# Minibinder design against a Bacteroidota carrier domain-containing protein

The target is a carrier domain-containing protein from Bacteroidota, or possibly one domain of it.

Target sequence: MEQNEIIAQLRTTLYDVKPQISAAIGNADNFRDDWGLDSLELVEFVARIEQSFKILIPDKDLKELYSLNATAAYLHSKMIVV

Starting binder sequence: SDDEEVERIIERMFKQLIKSFKRFIARALAAIAAAGDGEAAERAAEEYERLAVFVFARAFRQFFREVRRLRRRARRQ

Every structure and outcome described here is a computed prediction, with no binding measurements behind it.

## Design 1: R27Y

The replacement R27Y, in the binder's first helix, lowers predicted affinity relative to the reference, meaning the best design so far, here the starting sequence. A flexible, positively charged side chain gives way to a neutral aromatic one. Neither version can be placed reliably on the target, so no particular contact accounts for the drop. R27 stays.

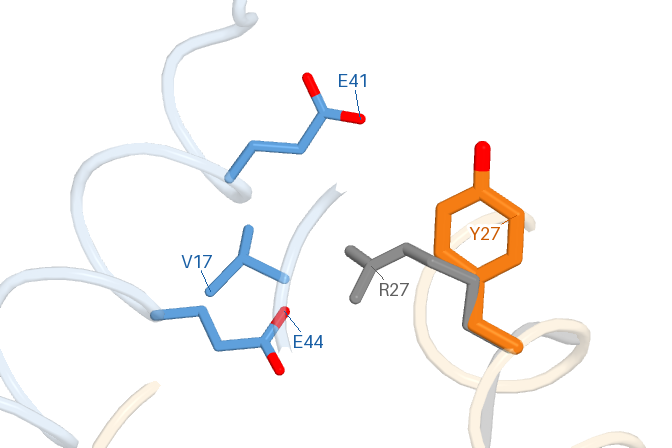
R27Y near target V17, E41 and E44, with the old side chain in gray, the new one in orange and target residues in blue. Each close-up shows one of several predicted models, with close polar atoms joined by dashes; the text goes by what most predictions agree on, which may be fewer bonds.

## Design 2: I9L

With I9L, early in helix 1, predicted affinity is about the same. Leucine matches isoleucine in size and hydrophobic character, and it forms no consistent contact with the target, which may be why the exchange matters so little. The starting sequence remains the reference.

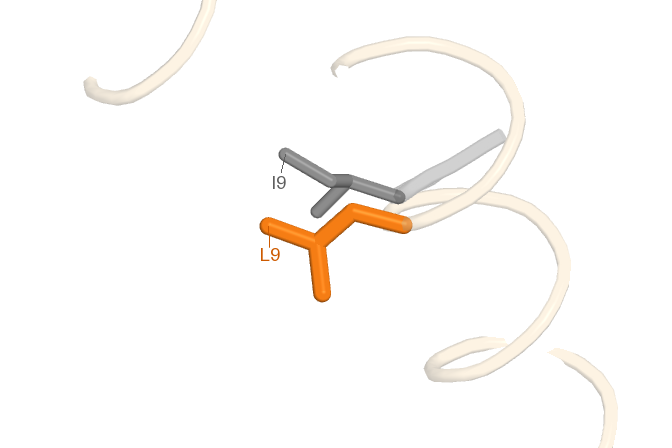
I9L on the binder, with no target residue near enough to show.

## Design 3: F24H

F24H, in helix 1, is computed to be unfavorable. Histidine keeps a ring at this position but is smaller and more polar than phenylalanine. The binding mode is uncertain both before and after, leaving the cause open, and the replacement is dropped.

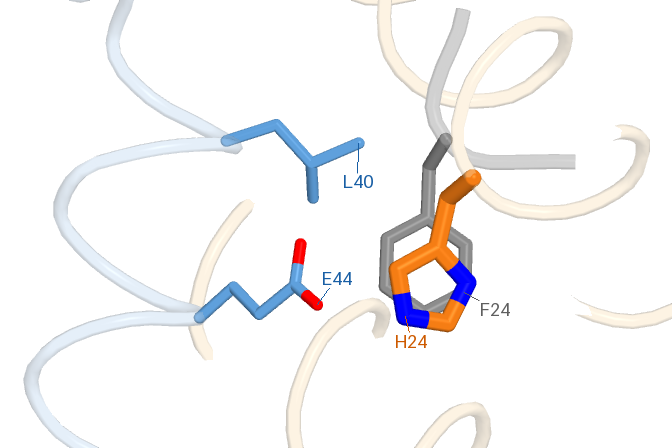
F24H beside target L40 and E44.

## Design 4: F21N/E47Q

The pair F21N/E47Q is disfavored by the calculation. It puts a small polar amide in place of a hydrophobic ring in helix 1 and removes a negative charge from helix 2. There is still no dependable model of the complex, and the two effects cannot be separated. Neither replacement is kept.

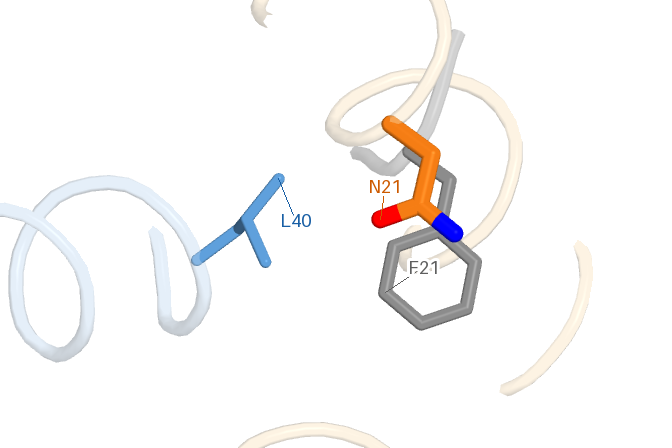
F21N beside target L40.

## Design 5: F24I/Q62N

With F24I/Q62N, predicted affinity falls. Binder position 24 in helix 1 becomes branched and aliphatic, while the amide at position 62 in helix 2 is shortened. As in design 3, removing F24 accompanies a decline, but the second replacement and the unresolved binding mode prevent a firm attribution. The reference is unchanged.

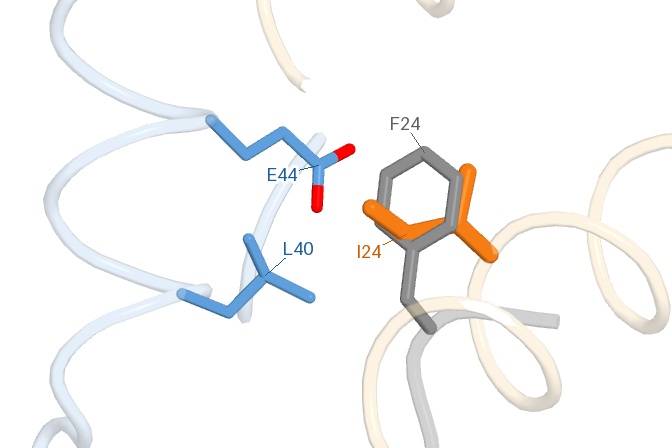
F24I with target L40 and E44.

## Design 6: S20V

For S20V, in helix 1, predicted affinity is lower. Valine lacks serine's hydrogen-bonding hydroxyl and adds bulk close to the backbone. Either could matter, but the binder's placement is too uncertain to tell, and S20 is retained.

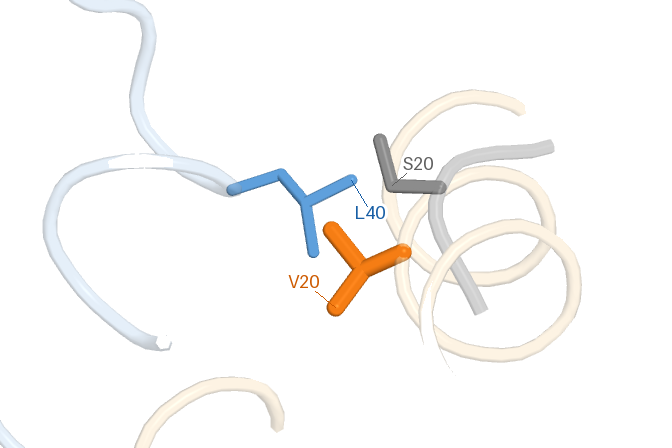
S20V near target L40, with the old binder superimposed on the new pose.

## Design 7: R58N

R58N, in helix 2, is computed to be unfavorable. Asparagine has neither the reach nor the charge of arginine and is generally less suited to a helix. With no settled orientation for either binder, contacts offer no explanation. The reference keeps R58.

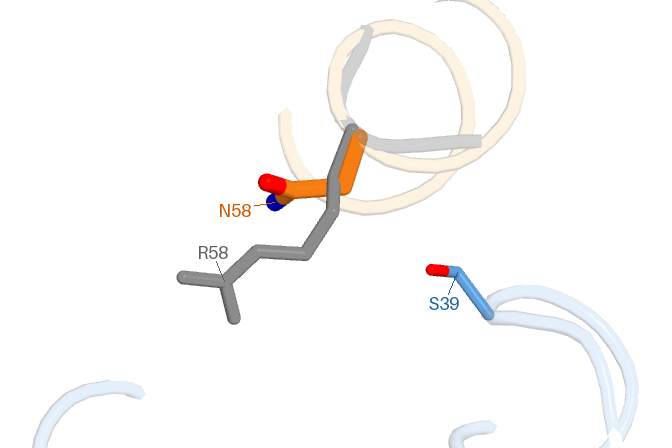
R58N near target S39, with the old binder overlaid on the new pose.

## Design 8: F54K/V67A

With F54K/V67A, both in helix 2, predicted affinity rises sharply. The binder now has a defined position on the target, in which its K54 forms a salt bridge with target E50. Binder A67 makes no lasting contact.

A lysine can complement an acidic side chain as phenylalanine cannot, so the new charge pair plausibly helps to orient the helix. Neither replacement is tested alone, however, and V67A could contribute indirectly. Both are carried forward in the new reference.

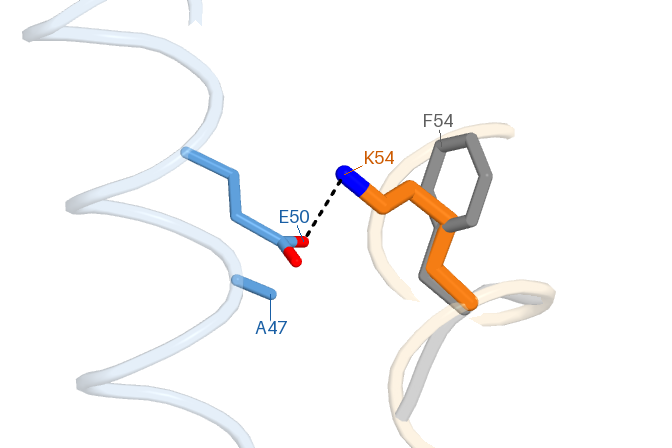
F54K with target A47 and E50.

## Design 9: F21M

F21M, in helix 1, is favored by the calculation. Methionine rests against target L40, just as phenylalanine does. Elsewhere, binder F24 loses its contact with target L40, and binder Y48 loses a hydrogen bond to target R48.

The contacts alone do not explain the gain. One possibility is that a slimmer, more flexible hydrophobic side chain fits around the leucine more easily than a rigid ring. This design becomes the reference.

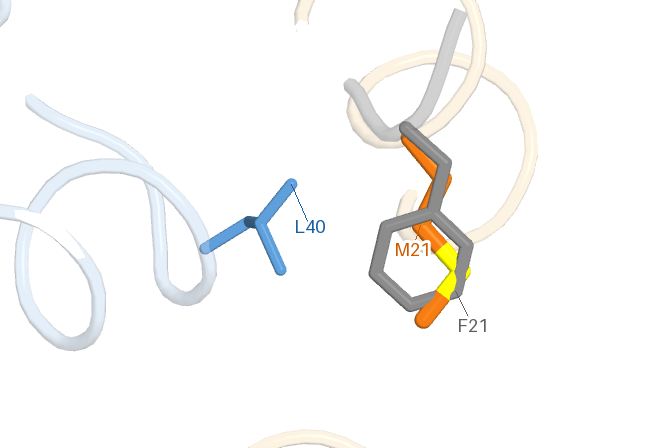
F21M next to target L40.

## Design 10: L51W

After L51W, in helix 2, predicted affinity is lower. Binder L51 lies against target R48, and the tryptophan keeps that contact while also reaching target A47 and Q51. Touching more of the surface does not guarantee a better fit: the large indole may crowd a spot that accommodates leucine well. L51 stays in the reference.

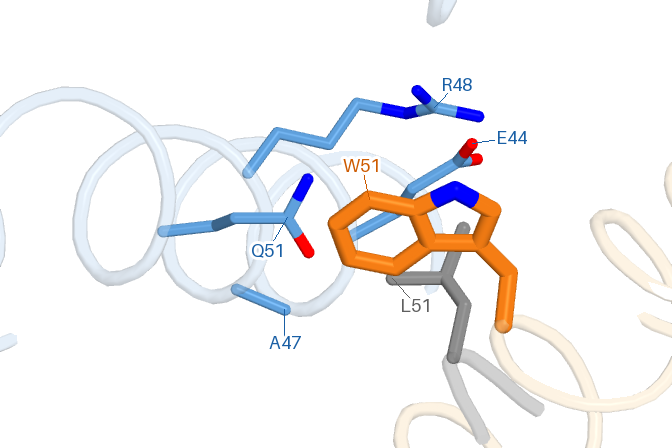
L51W among target E44, A47, R48 and Q51.

## Design 11: R58Y

R58Y is computed to be strongly unfavorable. In the reference, binder R58 forms salt bridges with target E50 and D59, donates a hydrogen bond to the backbone of target I57, and lies along target V43 and L62. Tyrosine still touches target V43, D59 and L62, but the salt bridges and the hydrogen bond disappear. Contacts between binder L17 and target L40, and between binder Q62 and target L62, are also lost.

This site appears to need arginine's combination of a long aliphatic stem for the hydrophobic residues and a charged tip for the acidic ones. R58 is retained.

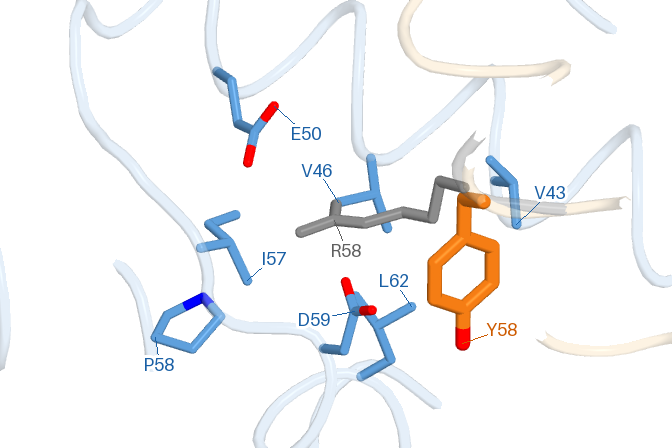
R58Y with surrounding target residues, including V43, E50, I57, D59 and L62.

## Design 12: S1P/A35L

S1P/A35L leaves predicted affinity essentially unchanged. Binder position 1 is in the N-terminal loop and position 35 is in helix 1, and neither engages the target before or after. The extra hydrophobic surface of leucine presumably gains nothing without a partner across the interface. The pair is not adopted.

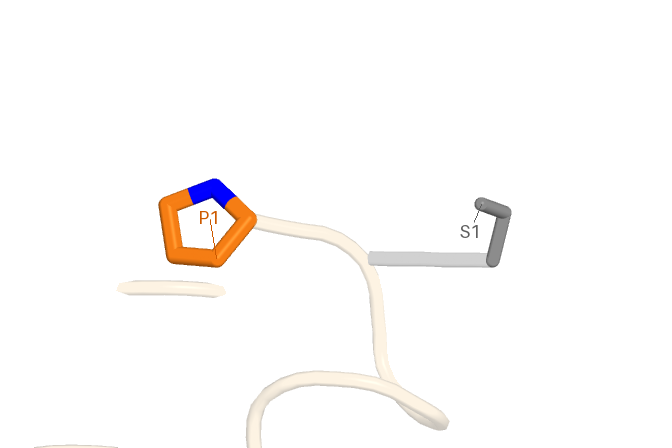
S1P with the old binder superimposed on the new pose and no target residue within drawing range.

## Design 13: F24H/R27K

With F24H/R27K, both in helix 1, predicted affinity falls steeply. Binder F24 sits against target E44, whereas H24 contacts target L40 instead. Binder R27 forms a salt bridge with target E44 while lying close to the positive charge of target R48. K27 keeps that bridge, avoids the like-charge approach and hydrogen-bonds to the backbone of target D16 and V17. Meanwhile, binder L51 loses contact with target R48.

The lysine's contacts look reasonable, and F24H alone is also disfavored in design 3, so altered packing around the histidine is a possible cause. That earlier binding mode is uncertain, though, and R27K may share responsibility. Neither is carried forward.

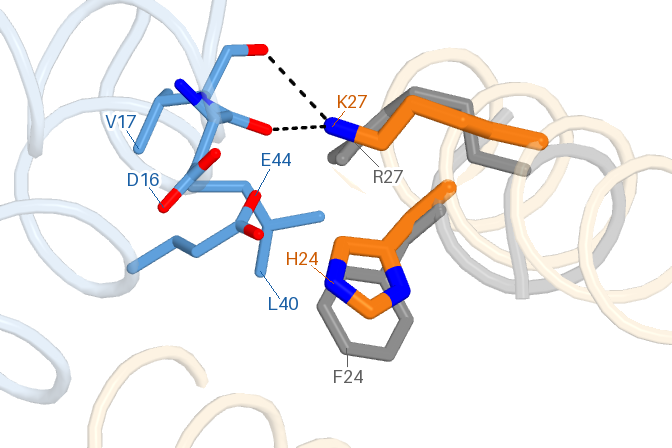
F24H and R27K with target D16, V17, L40 and E44.

## Design 14: Q62L

For Q62L, in helix 2, predicted affinity is higher. The binder's glutamine touches target L62, while the leucine that replaces it settles against target D59. Binder R65, about one helical turn further on, gains a salt bridge with that same aspartate.

Leucine cannot pair with a charge, so its benefit may come from a closer steric fit, or from steadying the helix that presents R65 to the target. This design is the new reference.

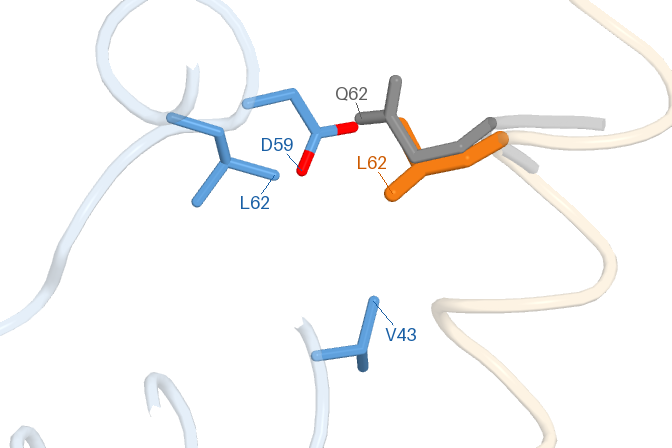
Binder replacement Q62L with target V43, D59 and L62.

## Design 15: D3L/A33E

The helix 1 pair D3L/A33E is computed to be roughly neutral. It removes a negative charge near the binder's N-terminus and adds one much further along. Neither position has a persistent target contact in either version, which fits the lack of effect. The reference stands.

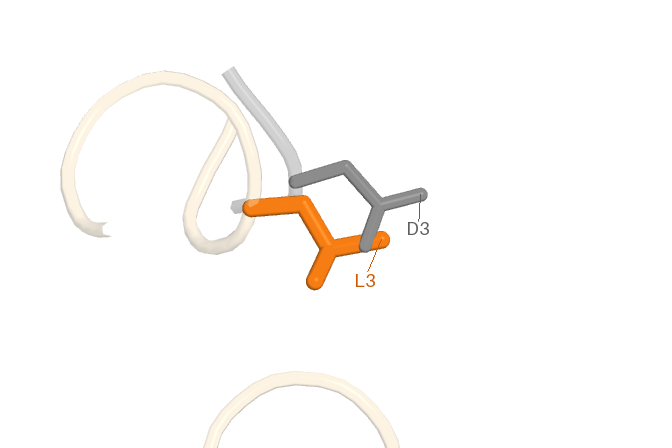
D3L on the binder, with no target residue close enough to appear.

## Design 16: L62A

The binder replacement L62A is strongly disfavored by the calculation. Leucine reaches target D59, but alanine's methyl group maintains no contact with the target. Alanine is an excellent helix former, so the gain in design 14 probably reflects leucine's size and shape more than helix stability alone. The binder keeps L62.

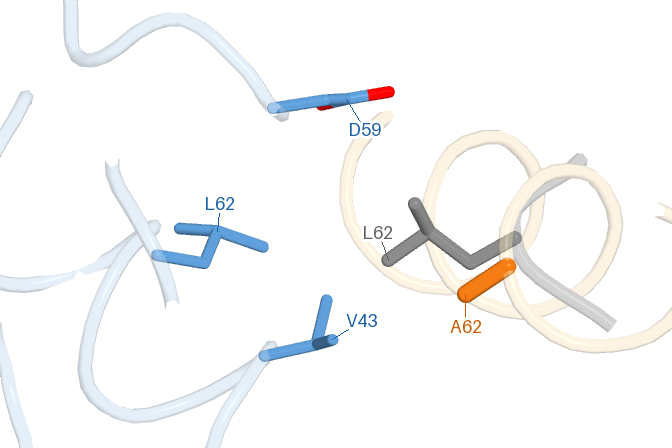
Binder replacement L62A with target V43, D59 and L62.

## Design 17: L29R

With L29R, in helix 1, predicted affinity holds about level. Exchanging a hydrophobic side chain for a charged one is a large chemical change, but neither residue interacts steadily with the target. Added positive charge seems to be of little use unless it can reach an acidic partner. L29 stays.

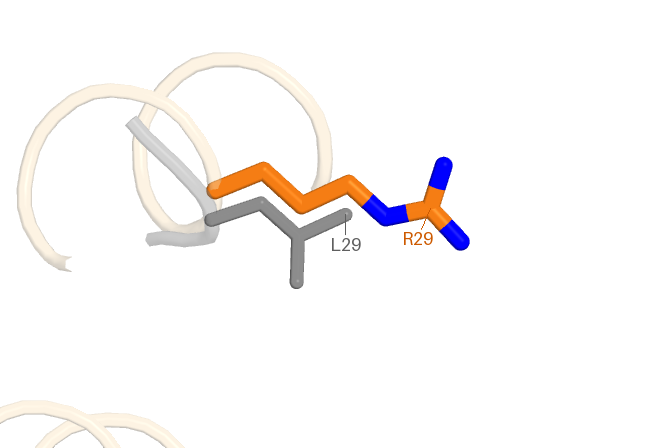
L29R on the binder, with no target residue near enough to draw.

## Design 18: M21Y/R27Y

M21Y/R27Y, in helix 1, makes predicted affinity much lower. In the reference, binder M21 touches target L40, and binder R27 forms a salt bridge with target E44 and a hydrogen bond to the backbone of target D16, despite the nearby charge of target R48. Neither tyrosine holds a contact with the target, and binder F56 also comes away from target L40.

The bulky polar rings may disturb the hydrophobic cluster and the neighboring charge pair together. This agrees with the preference for methionine over a ring in design 9 and with R27Y alone in design 1, although each replacement's share here is unknown. Both are discarded.

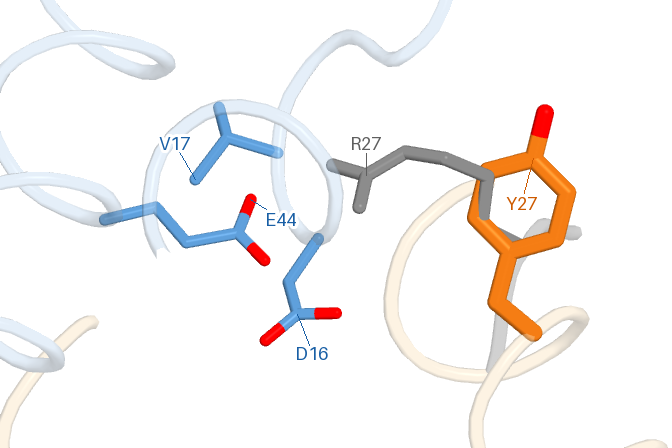
R27Y with target D16, V17 and E44.

## Final design

The best design overall is design 14, which carries F21M/F54K/Q62L/V67A. Its predicted affinity is far higher than that of the starting sequence, and its interface is modelled with confidence.

Final binder sequence: SDDEEVERIIERMFKQLIKSMKRFIARALAAIAAAGDGEAAERAAEEYERLAVKVFARAFRLFFREARRLRRRARRQ

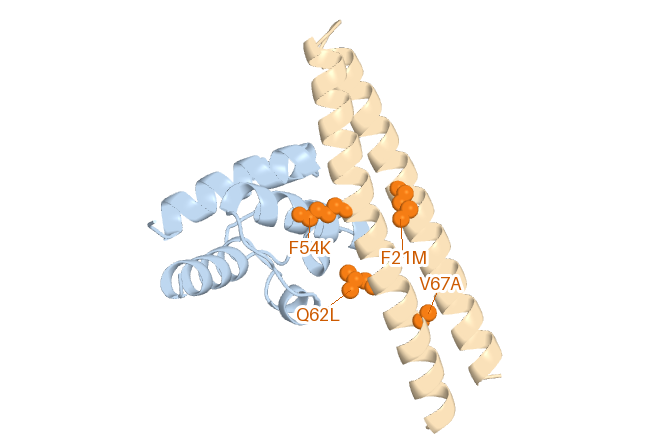
The final complex, with the target in pale blue, the binder in pale orange and the side chains that differ from the start as orange spheres.

## What the target wants from a binder

The predictions favor a hydrophobic cluster around target L40, supplied by binder L17, M21, V55 and F56, with V55 also covering target V43 and E44. At binder position 21, flexible methionine is preferred to phenylalanine. Nearby, binder F24 rests on target E44 and binder L51 on target R48, where leucine does better than tryptophan.

Around this cluster, the favored design meets the target's acidic residues with long basic side chains. Binder R58 bridges target E50 and D59, binder K54 pairs with E50, and binder R61 and R65 pair with D59. Binder position 62 also lies against D59 and favors leucine over glutamine or alanine. On helix 1, R27 pairs with target E44, while R23 and the hydrogen-bonding S20 engage target D38. The roles of binder L17, R23, V55, F56, R61 and R65 rest on modelled contacts alone, as none is varied.

The calculations argue against removing the charge at binder position 58, shrinking position 62 to alanine or enlarging position 51 to tryptophan. Every design that replaces binder S20, F24 or R27 is also disfavored, though those results involve paired replacements or an uncertain binding mode. The replacements tried away from the interface at binder positions 1, 3, 9, 29, 33 and 35 leave predicted affinity about where it is.